The starting design is an 88-residue minibinder of three helices, and its target is a DUF6970 domain-containing protein from Hymenobacteraceae.

Target sequence: MKKEILTLLFAISFLTGCEDLDIAPGVPNCLEDKIKTLKKMSPCDTGNSVREFSFQDETVYVLSPGNCLRDGSAEVIDSDCNTLGKLGGLAGNDEINGVVFHTNATFVRTVWED

Starting binder sequence: NPRSRAAFLAMLARIKAQPNPEERRRELLKEVYILRFEIQMIQEDLKQLRRKLKQPKGNKDKIRRKIRRAKRRLAETQIELRMVEEEL

All structures and binding outcomes here are computed predictions, not measurements.

The binder's second helix lies across the target's strands. Its Phe37 and Met41 cover a patch formed by target Arg51, Phe53, His102 and Phe107, while its Glu38 pairs with that arginine. The first helix rests on the target loop running from Asn67 to Arg70. The third helix makes salt bridges to target Asp22, Arg70 and Glu113. This design is the first baseline, and a variant replaces the baseline only if it is predicted to bind better.

Round 1 changes binder Met41, which lies against target Arg51, Phe53 and Phe107, to Glu. The substitution appears to impair predicted binding, and the baseline stays. The variant cannot be placed reliably on the target. A carboxylate might pair with the arginine, but burying it beside two aromatic rings probably costs more than that would return.

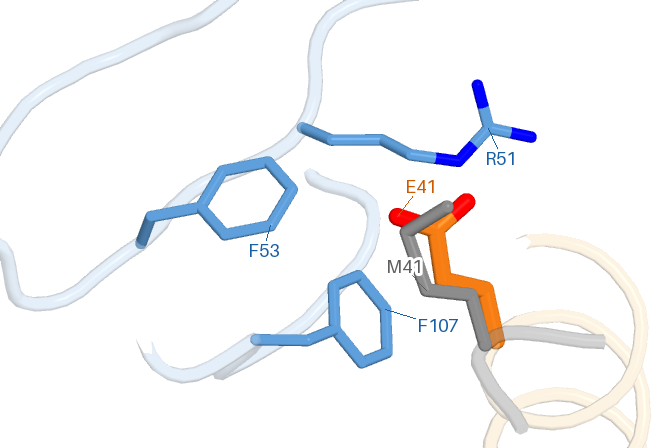
Binder Met41 to Glu, with the old side chain gray, the new one orange, and target Arg51, Phe53 and Phe107 blue. Throughout, dashed lines are the polar contacts of just the one model drawn; a bond that most other predictions lack is treated as absent in the text.

Round 2 takes binder Glu80, a salt-bridge partner of target Arg70, to Asp. The binder is predicted to end up binding worse, so Glu80 remains. No dependable pose emerges. Aspartate keeps the charge but is one methylene shorter, which suggests that reach matters here.

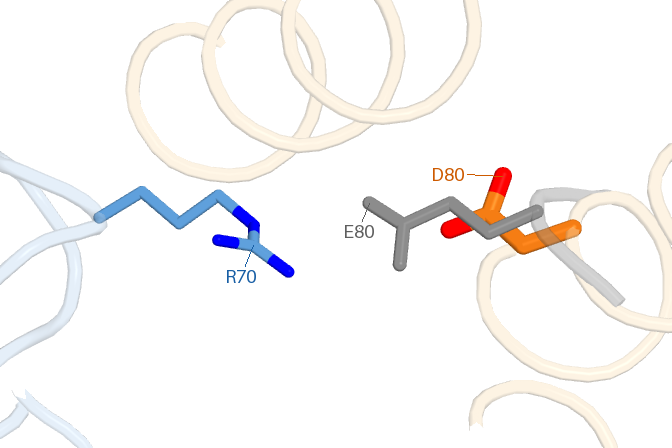
Binder Glu80 to Asp, shown with target Arg70.

Binder Ala7 also sits against target Arg70. When round 3 introduces Ala7 to Arg, modelled binding is weakened, and the substitution is dropped. The variant's placement is uncertain, but a long, positive side chain could both crowd the target loop and repel its arginine.

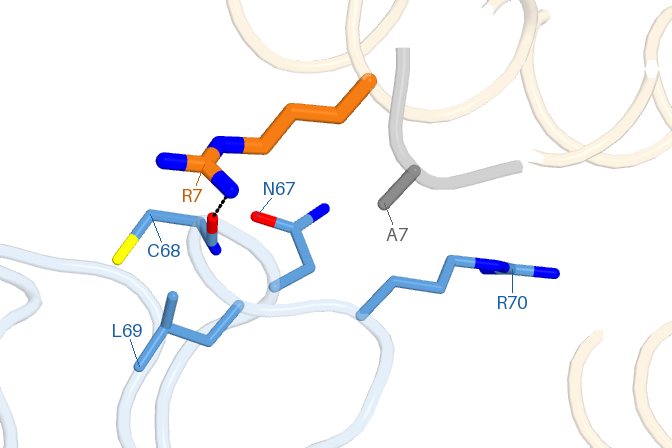
Binder Ala7 to Arg beside target Asn67, Cys68, Leu69 and Arg70.

Round 4 changes binder Ile34, which only grazes target His102, to Phe. This appears to improve predicted binding greatly, and the variant becomes the baseline. The new ring merely brushes target Arg70, and binder Lys30 loses its packing and salt bridge with target Asp94. A larger hydrophobic group may help the helix settle, but these contacts do not explain so large a gain.

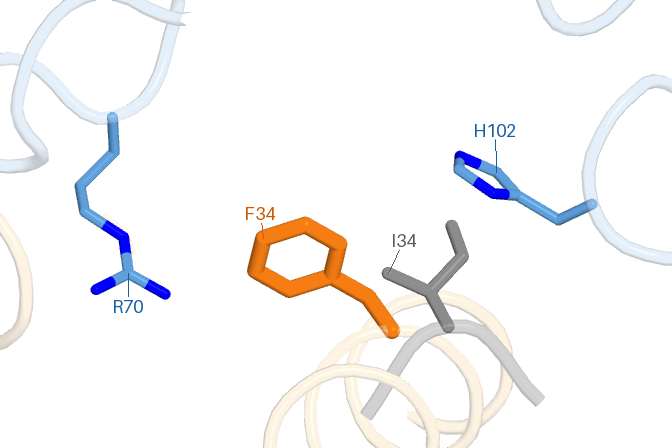
Binder Ile34 to Phe, with target Arg70 and His102.

Round 5 tests binder Arg73 to Thr. In the current baseline this arginine has no consistent target partner. The binder ends up with far worse computed binding, and Arg73 is kept. There is no trustworthy pose to interpret, although a long, positive side chain may matter in a way that direct contacts do not reveal.

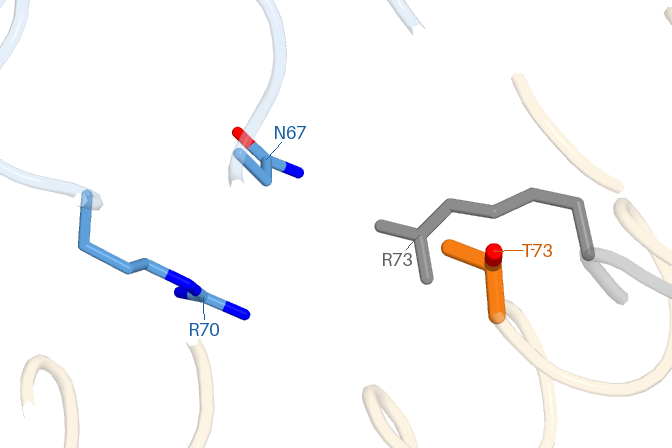
Binder Arg73 to Thr, with target Asn67 and Arg70.

Binder Met11 leans on target Arg70. When Met11 to Glu enters the baseline in round 6, predicted binding is greatly weakened, and the variant is discarded. It finds no well-defined position on the target. Arginine offers a hydrocarbon stem and a flat face as well as a charge, and this site seems to prefer nonpolar packing to an acid.

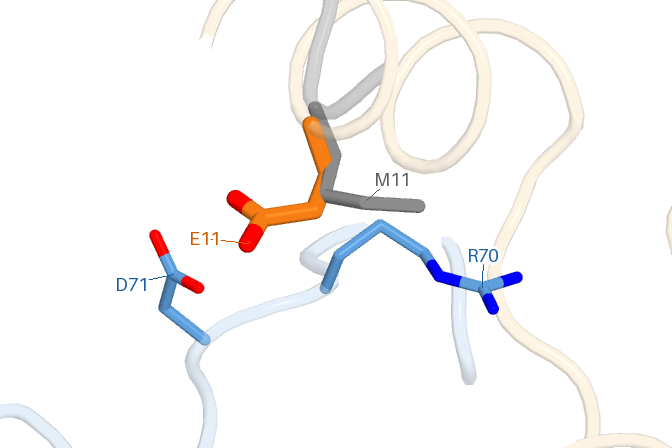
Binder Met11 to Glu, overlaid on the earlier design's pose, with target Arg70 and Asp71.

Round 7 changes binder Glu38, which forms a salt bridge with target Arg51, to Lys. The reversal appears to impair modelled binding severely, so Glu38 stays. The complex is no longer predicted with confidence. The likely cause is that an attractive pair has become two positive charges at the edge of the aromatic patch.

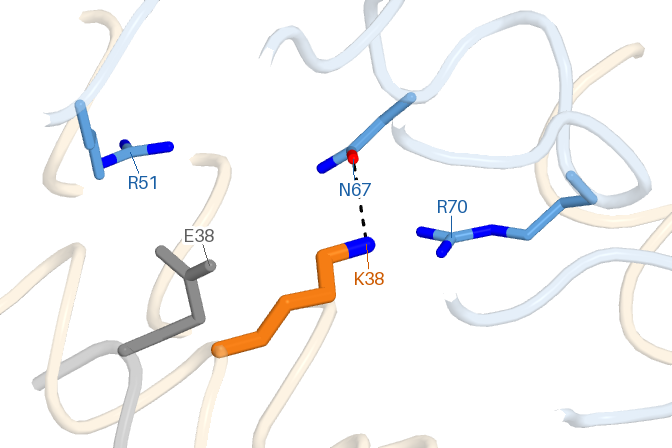
Binder Glu38 to Lys, with target Arg51, Asn67 and Arg70.

Binder Gln48 makes a hydrogen bond to the backbone of target Val108. With Gln48 to Trp, in round 8, the binder is expected to bind far worse, and the baseline holds. No reliable pose results. A bulky, rigid indole probably cannot reproduce the way the slender amide meets this strand.

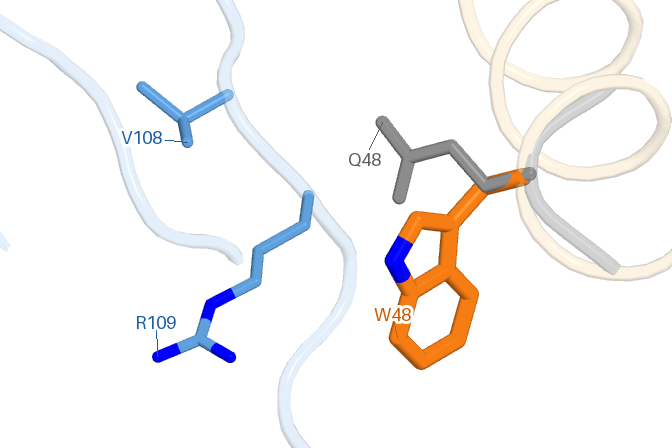
Binder Gln48 to Trp, overlaid on the earlier design's pose, with target Val108 and Arg109.

Round 9 combines three binder substitutions: Lys30 to Arg, Phe37 to Leu and Arg73 to Glu. Beforehand, the lysine skims target Gly92, the phenylalanine lies on target Phe53 and His102, and the arginine has no regular partner. When all three are introduced, computed binding is sharply weakened, and none is kept. The variant's position is unresolved. Losing the ring or reversing the charge could each be costly, but their effects cannot be separated.

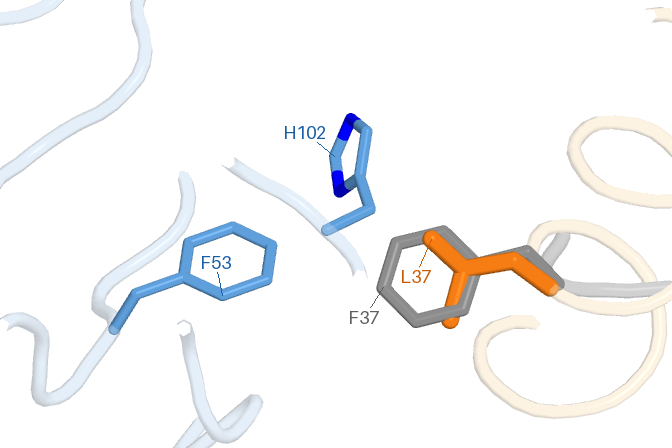
Binder Phe37 to Leu, with target Phe53 and His102.

Round 10 changes binder Ser4, which touches and hydrogen-bonds to target Asn67, to Phe. This appears to improve predicted binding, and Phe4 joins the baseline. The ring contacts target Gly47, Asn67 and Cys68, while binder Phe34 now rests on target His102. Broader packing may outweigh the lost hydrogen bond, at least in this version of the binder.

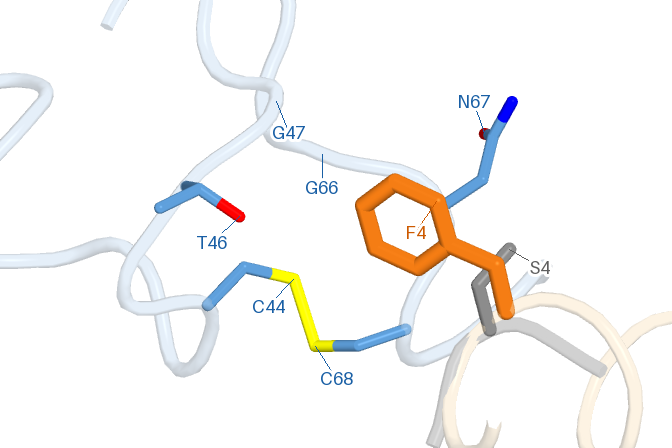
Binder Ser4 to Phe, with target Cys44, Thr46, Gly47, Gly66, Asn67 and Cys68.

Round 11 returns to binder Met41, still against target Arg51, Phe53 and Phe107, and makes it Ile. The binder ends up binding better in the prediction, and Ile41 is carried forward. It touches the same residues, and binder Phe37 now also reaches target Phe101. Meanwhile binder Phe4 leaves target Gly47, binder Phe34 leaves target His102, and binder Asp45 comes near the like-charged target Glu113. Isoleucine is nonpolar and less flexible than methionine, so it may fit the patch at a lower cost in lost motion.

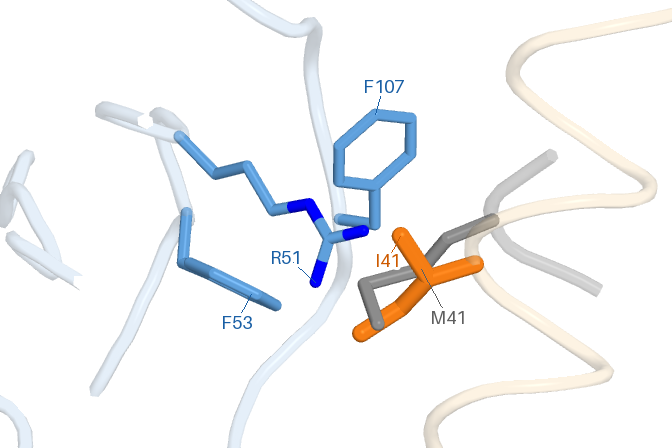
Binder Met41 to Ile, with target Arg51, Phe53 and Phe107.

Round 12 changes binder Met11, resting on target Arg70, to Phe. When this is introduced, predicted binding is left essentially unchanged, and the baseline keeps methionine. The ring lies against the same arginine, suggesting that either nonpolar side chain can do what glutamate could not.

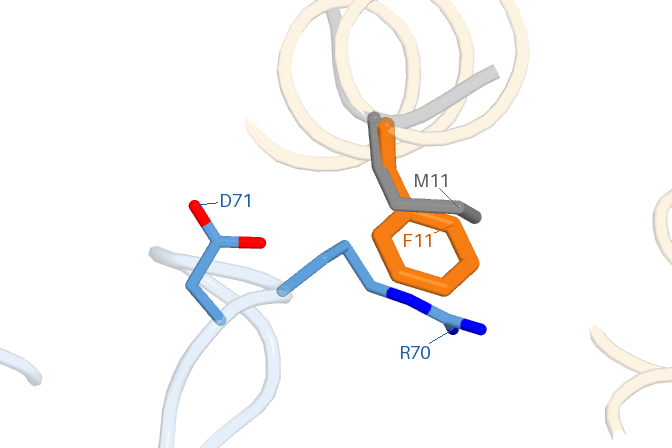
Binder Met11 to Phe, with target Arg70 and Asp71.

Round 13 reverts binder Phe4, now touching target Asn67 and Cys68, to Ser. This appears to have no real effect on modelled binding, so Phe4 stays. Serine still contacts target Asn67. The ring's earlier advantage seems to depend on its surroundings, and may have faded when its contact with target Gly47 was lost.

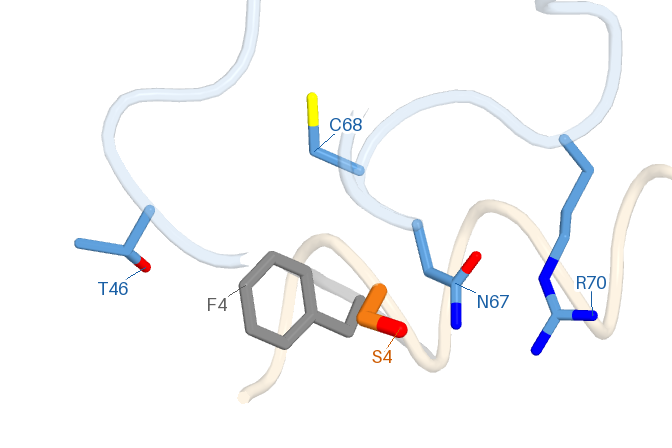
Binder Phe4 to Ser, with target Thr46, Asn67, Cys68 and Arg70.

In this baseline, binder Arg69 lies against target Glu113 and forms a salt bridge with it. With Arg69 to Phe, in round 14, the binder is predicted to bind worse, and arginine is retained. The ring makes only glancing contact with target Gly47, so it probably gives up a useful charge pair for little packing.

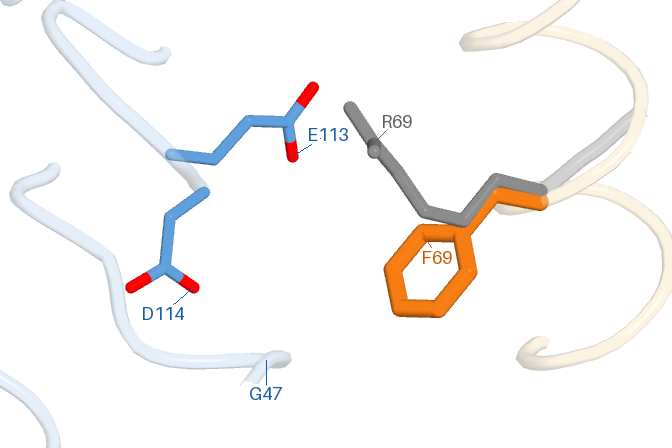
Binder Arg69 to Phe, with target Gly47, Glu113 and Asp114.

Round 15 changes binder Phe4 to Ile, Met11 to Phe and Phe37 to Tyr. On the target, the first of the old residues touches Asn67 and Cys68, the second Arg70, and the third Phe53, Phe101 and His102. When the set is introduced, computed binding is greatly weakened, and the baseline stands. Binder Ile4 loses target Cys68, binder Phe11 keeps target Arg70, and binder Tyr37 loses target Phe101. Since the other two positions have tolerated changes, suspicion falls on the tyrosine hydroxyl in an aromatic patch, although this round does not isolate it.

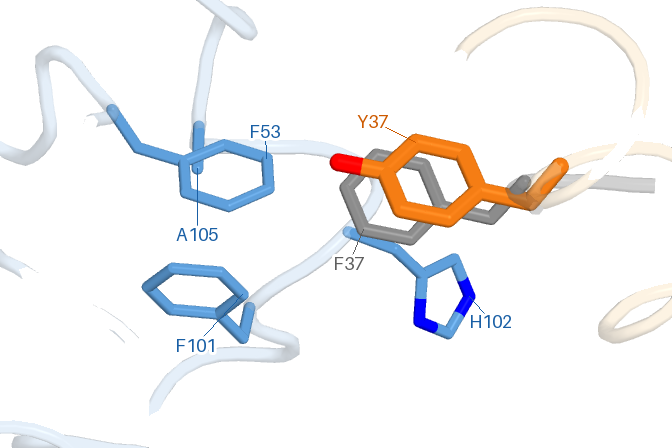
Binder Phe37 to Tyr, with target Phe53, Phe101, His102 and Ala105.

Round 16 changes binder Arg73 to Lys. The arginine now pairs with target Glu113 while lying near the positive target Arg51. The substitution appears to have no appreciable effect on predicted binding and is not adopted. Lysine stays near target Arg51 and lacks the salt bridge. Set beside the threonine result, this suggests that length or positive charge matters more than that particular pairing.

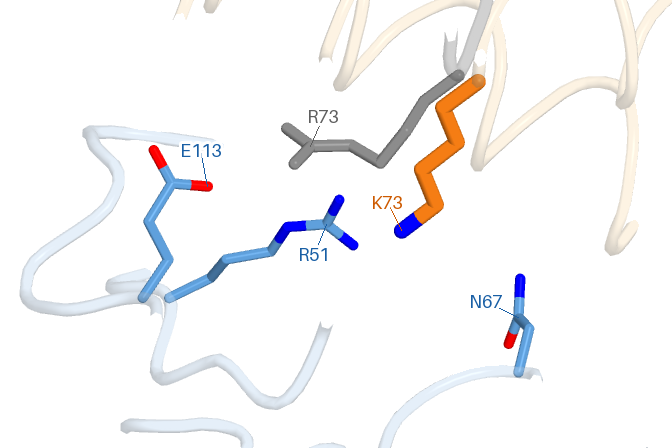
Binder Arg73 to Lys, with target Arg51, Asn67 and Glu113.

Round 17 changes binder Met11 to Phe, Glu27 to Met and Asp45 to Glu. The old methionine touches target Arg70, and the old glutamate has no stable contact. The aspartate meets target Phe107, hydrogen-bonds to target Thr110 and sits near target Glu113. The binder ends up with better predicted binding, and all three substitutions enter the baseline.

Binder Phe11 now spans target Arg70, Asp71, Gly89 and Leu90, and binder Met27 and Arg14 also close around that leucine. Binder Lys30 and Phe34 gain packing with target Gly92 and Gly88, respectively. Binder Glu45 preserves the aspartate's packing and hydrogen bond, escapes the nearby negative charge and forms a salt bridge with target Arg51. Both covering the leucine and extending the acid plausibly help, but no single substitution can be credited.

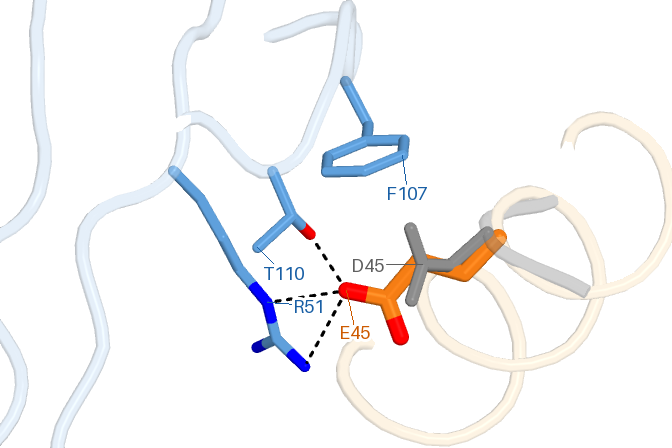
Binder Asp45 to Glu, with target Arg51, Phe107 and Thr110.

Binder Arg69 now donates a hydrogen bond to the backbone of target Asp114. When round 18 introduces Arg69 to Tyr, modelled binding is left about the same, and the baseline is unchanged. Tyrosine just brushes target Gly47, as phenylalanine did. Replacement may cost less here because the arginine no longer has a salt bridge to lose.

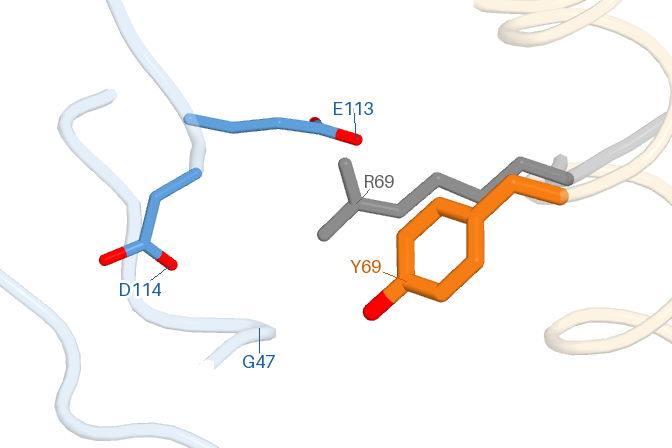
Binder Arg69 to Tyr, with target Gly47, Glu113 and Asp114.

Round 19 changes binder Phe34 to Leu, Phe37 to Tyr and Glu38 to Met. The first ring lies along target Gly88, Gly92, Asn93 and Asp94, the second meets target Phe53, Phe101 and His102, and the glutamate pairs with target Arg51. The combination appears to impair predicted binding severely and is rejected. Binder Leu34 and Met38 scarcely reach target His102 and Arg51, respectively. Binder Tyr37 again loses target Phe101, though it hydrogen-bonds to the backbone of target Ala105. Binder Lys30 gains a hydrogen bond to the backbone of target Gly92, and binder Lys66 a salt bridge with target Asp22. These additions apparently cannot offset the combined loss of packing and a central charge pair.

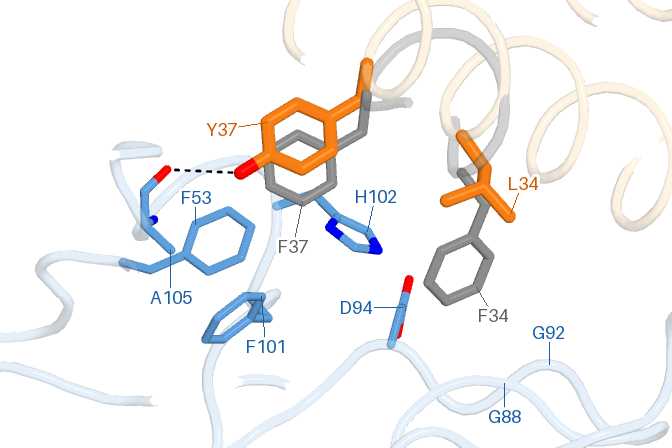
Binder Phe37 to Tyr and Phe34 to Leu, with target Phe53, Gly88, Gly92, Asp94, Phe101, His102 and Ala105.

The best design overall is the one from round 17, carrying Phe4, Phe11, Met27, Phe34, Ile41 and Glu45. Its interface is modelled with confidence, and it is predicted to bind far better than the starting design.

Final binder sequence: NPRFRAAFLAFLARIKAQPNPEERRRMLLKEVYFLRFEIQIIQEELKQLRRKLKQPKGNKDKIRRKIRRAKRRLAETQIELRMVEEEL

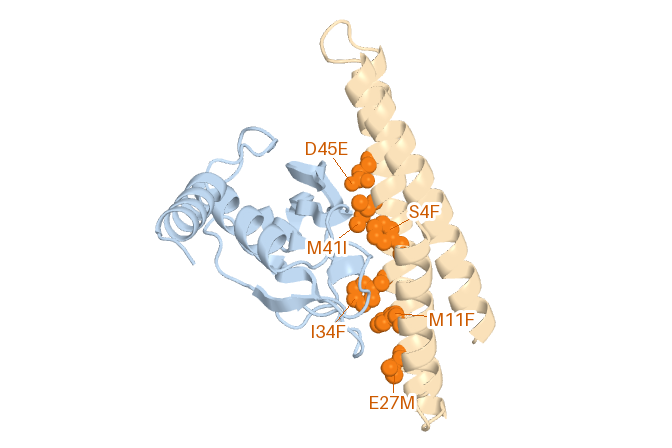
The whole final complex, with the target pale blue, the binder pale orange and side chains that differ from the start as orange spheres.

Against this target, the predictions favor a second helix with a hydrophobic center: Phe34 along the target's glycine-rich loop, and Phe37 and Ile41 on the aromatic patch around target Phe53. Beside these, binder Glu38 and Glu45 pair with target Arg51, and binder Gln48 offers an amide to the backbone of target Val108. Nonpolar side chains at binder positions 11 and 27 cover target Leu90, an arrangement favored in combination with binder Glu45. On the third helix, the predictions prefer glutamate to aspartate at position 80 and a long, positive side chain at 73. Binder positions 4 and 69 are more tolerant, depending on their surroundings.

The predictions disfavor acids at binder positions 11 and 41, even though each borders a target arginine. They also disfavor positive charges at positions 7 and 38 and a bulky ring at 48. Phenylalanine is the safest choice at binder position 37, with the caution that its replacements are tested only alongside other substitutions.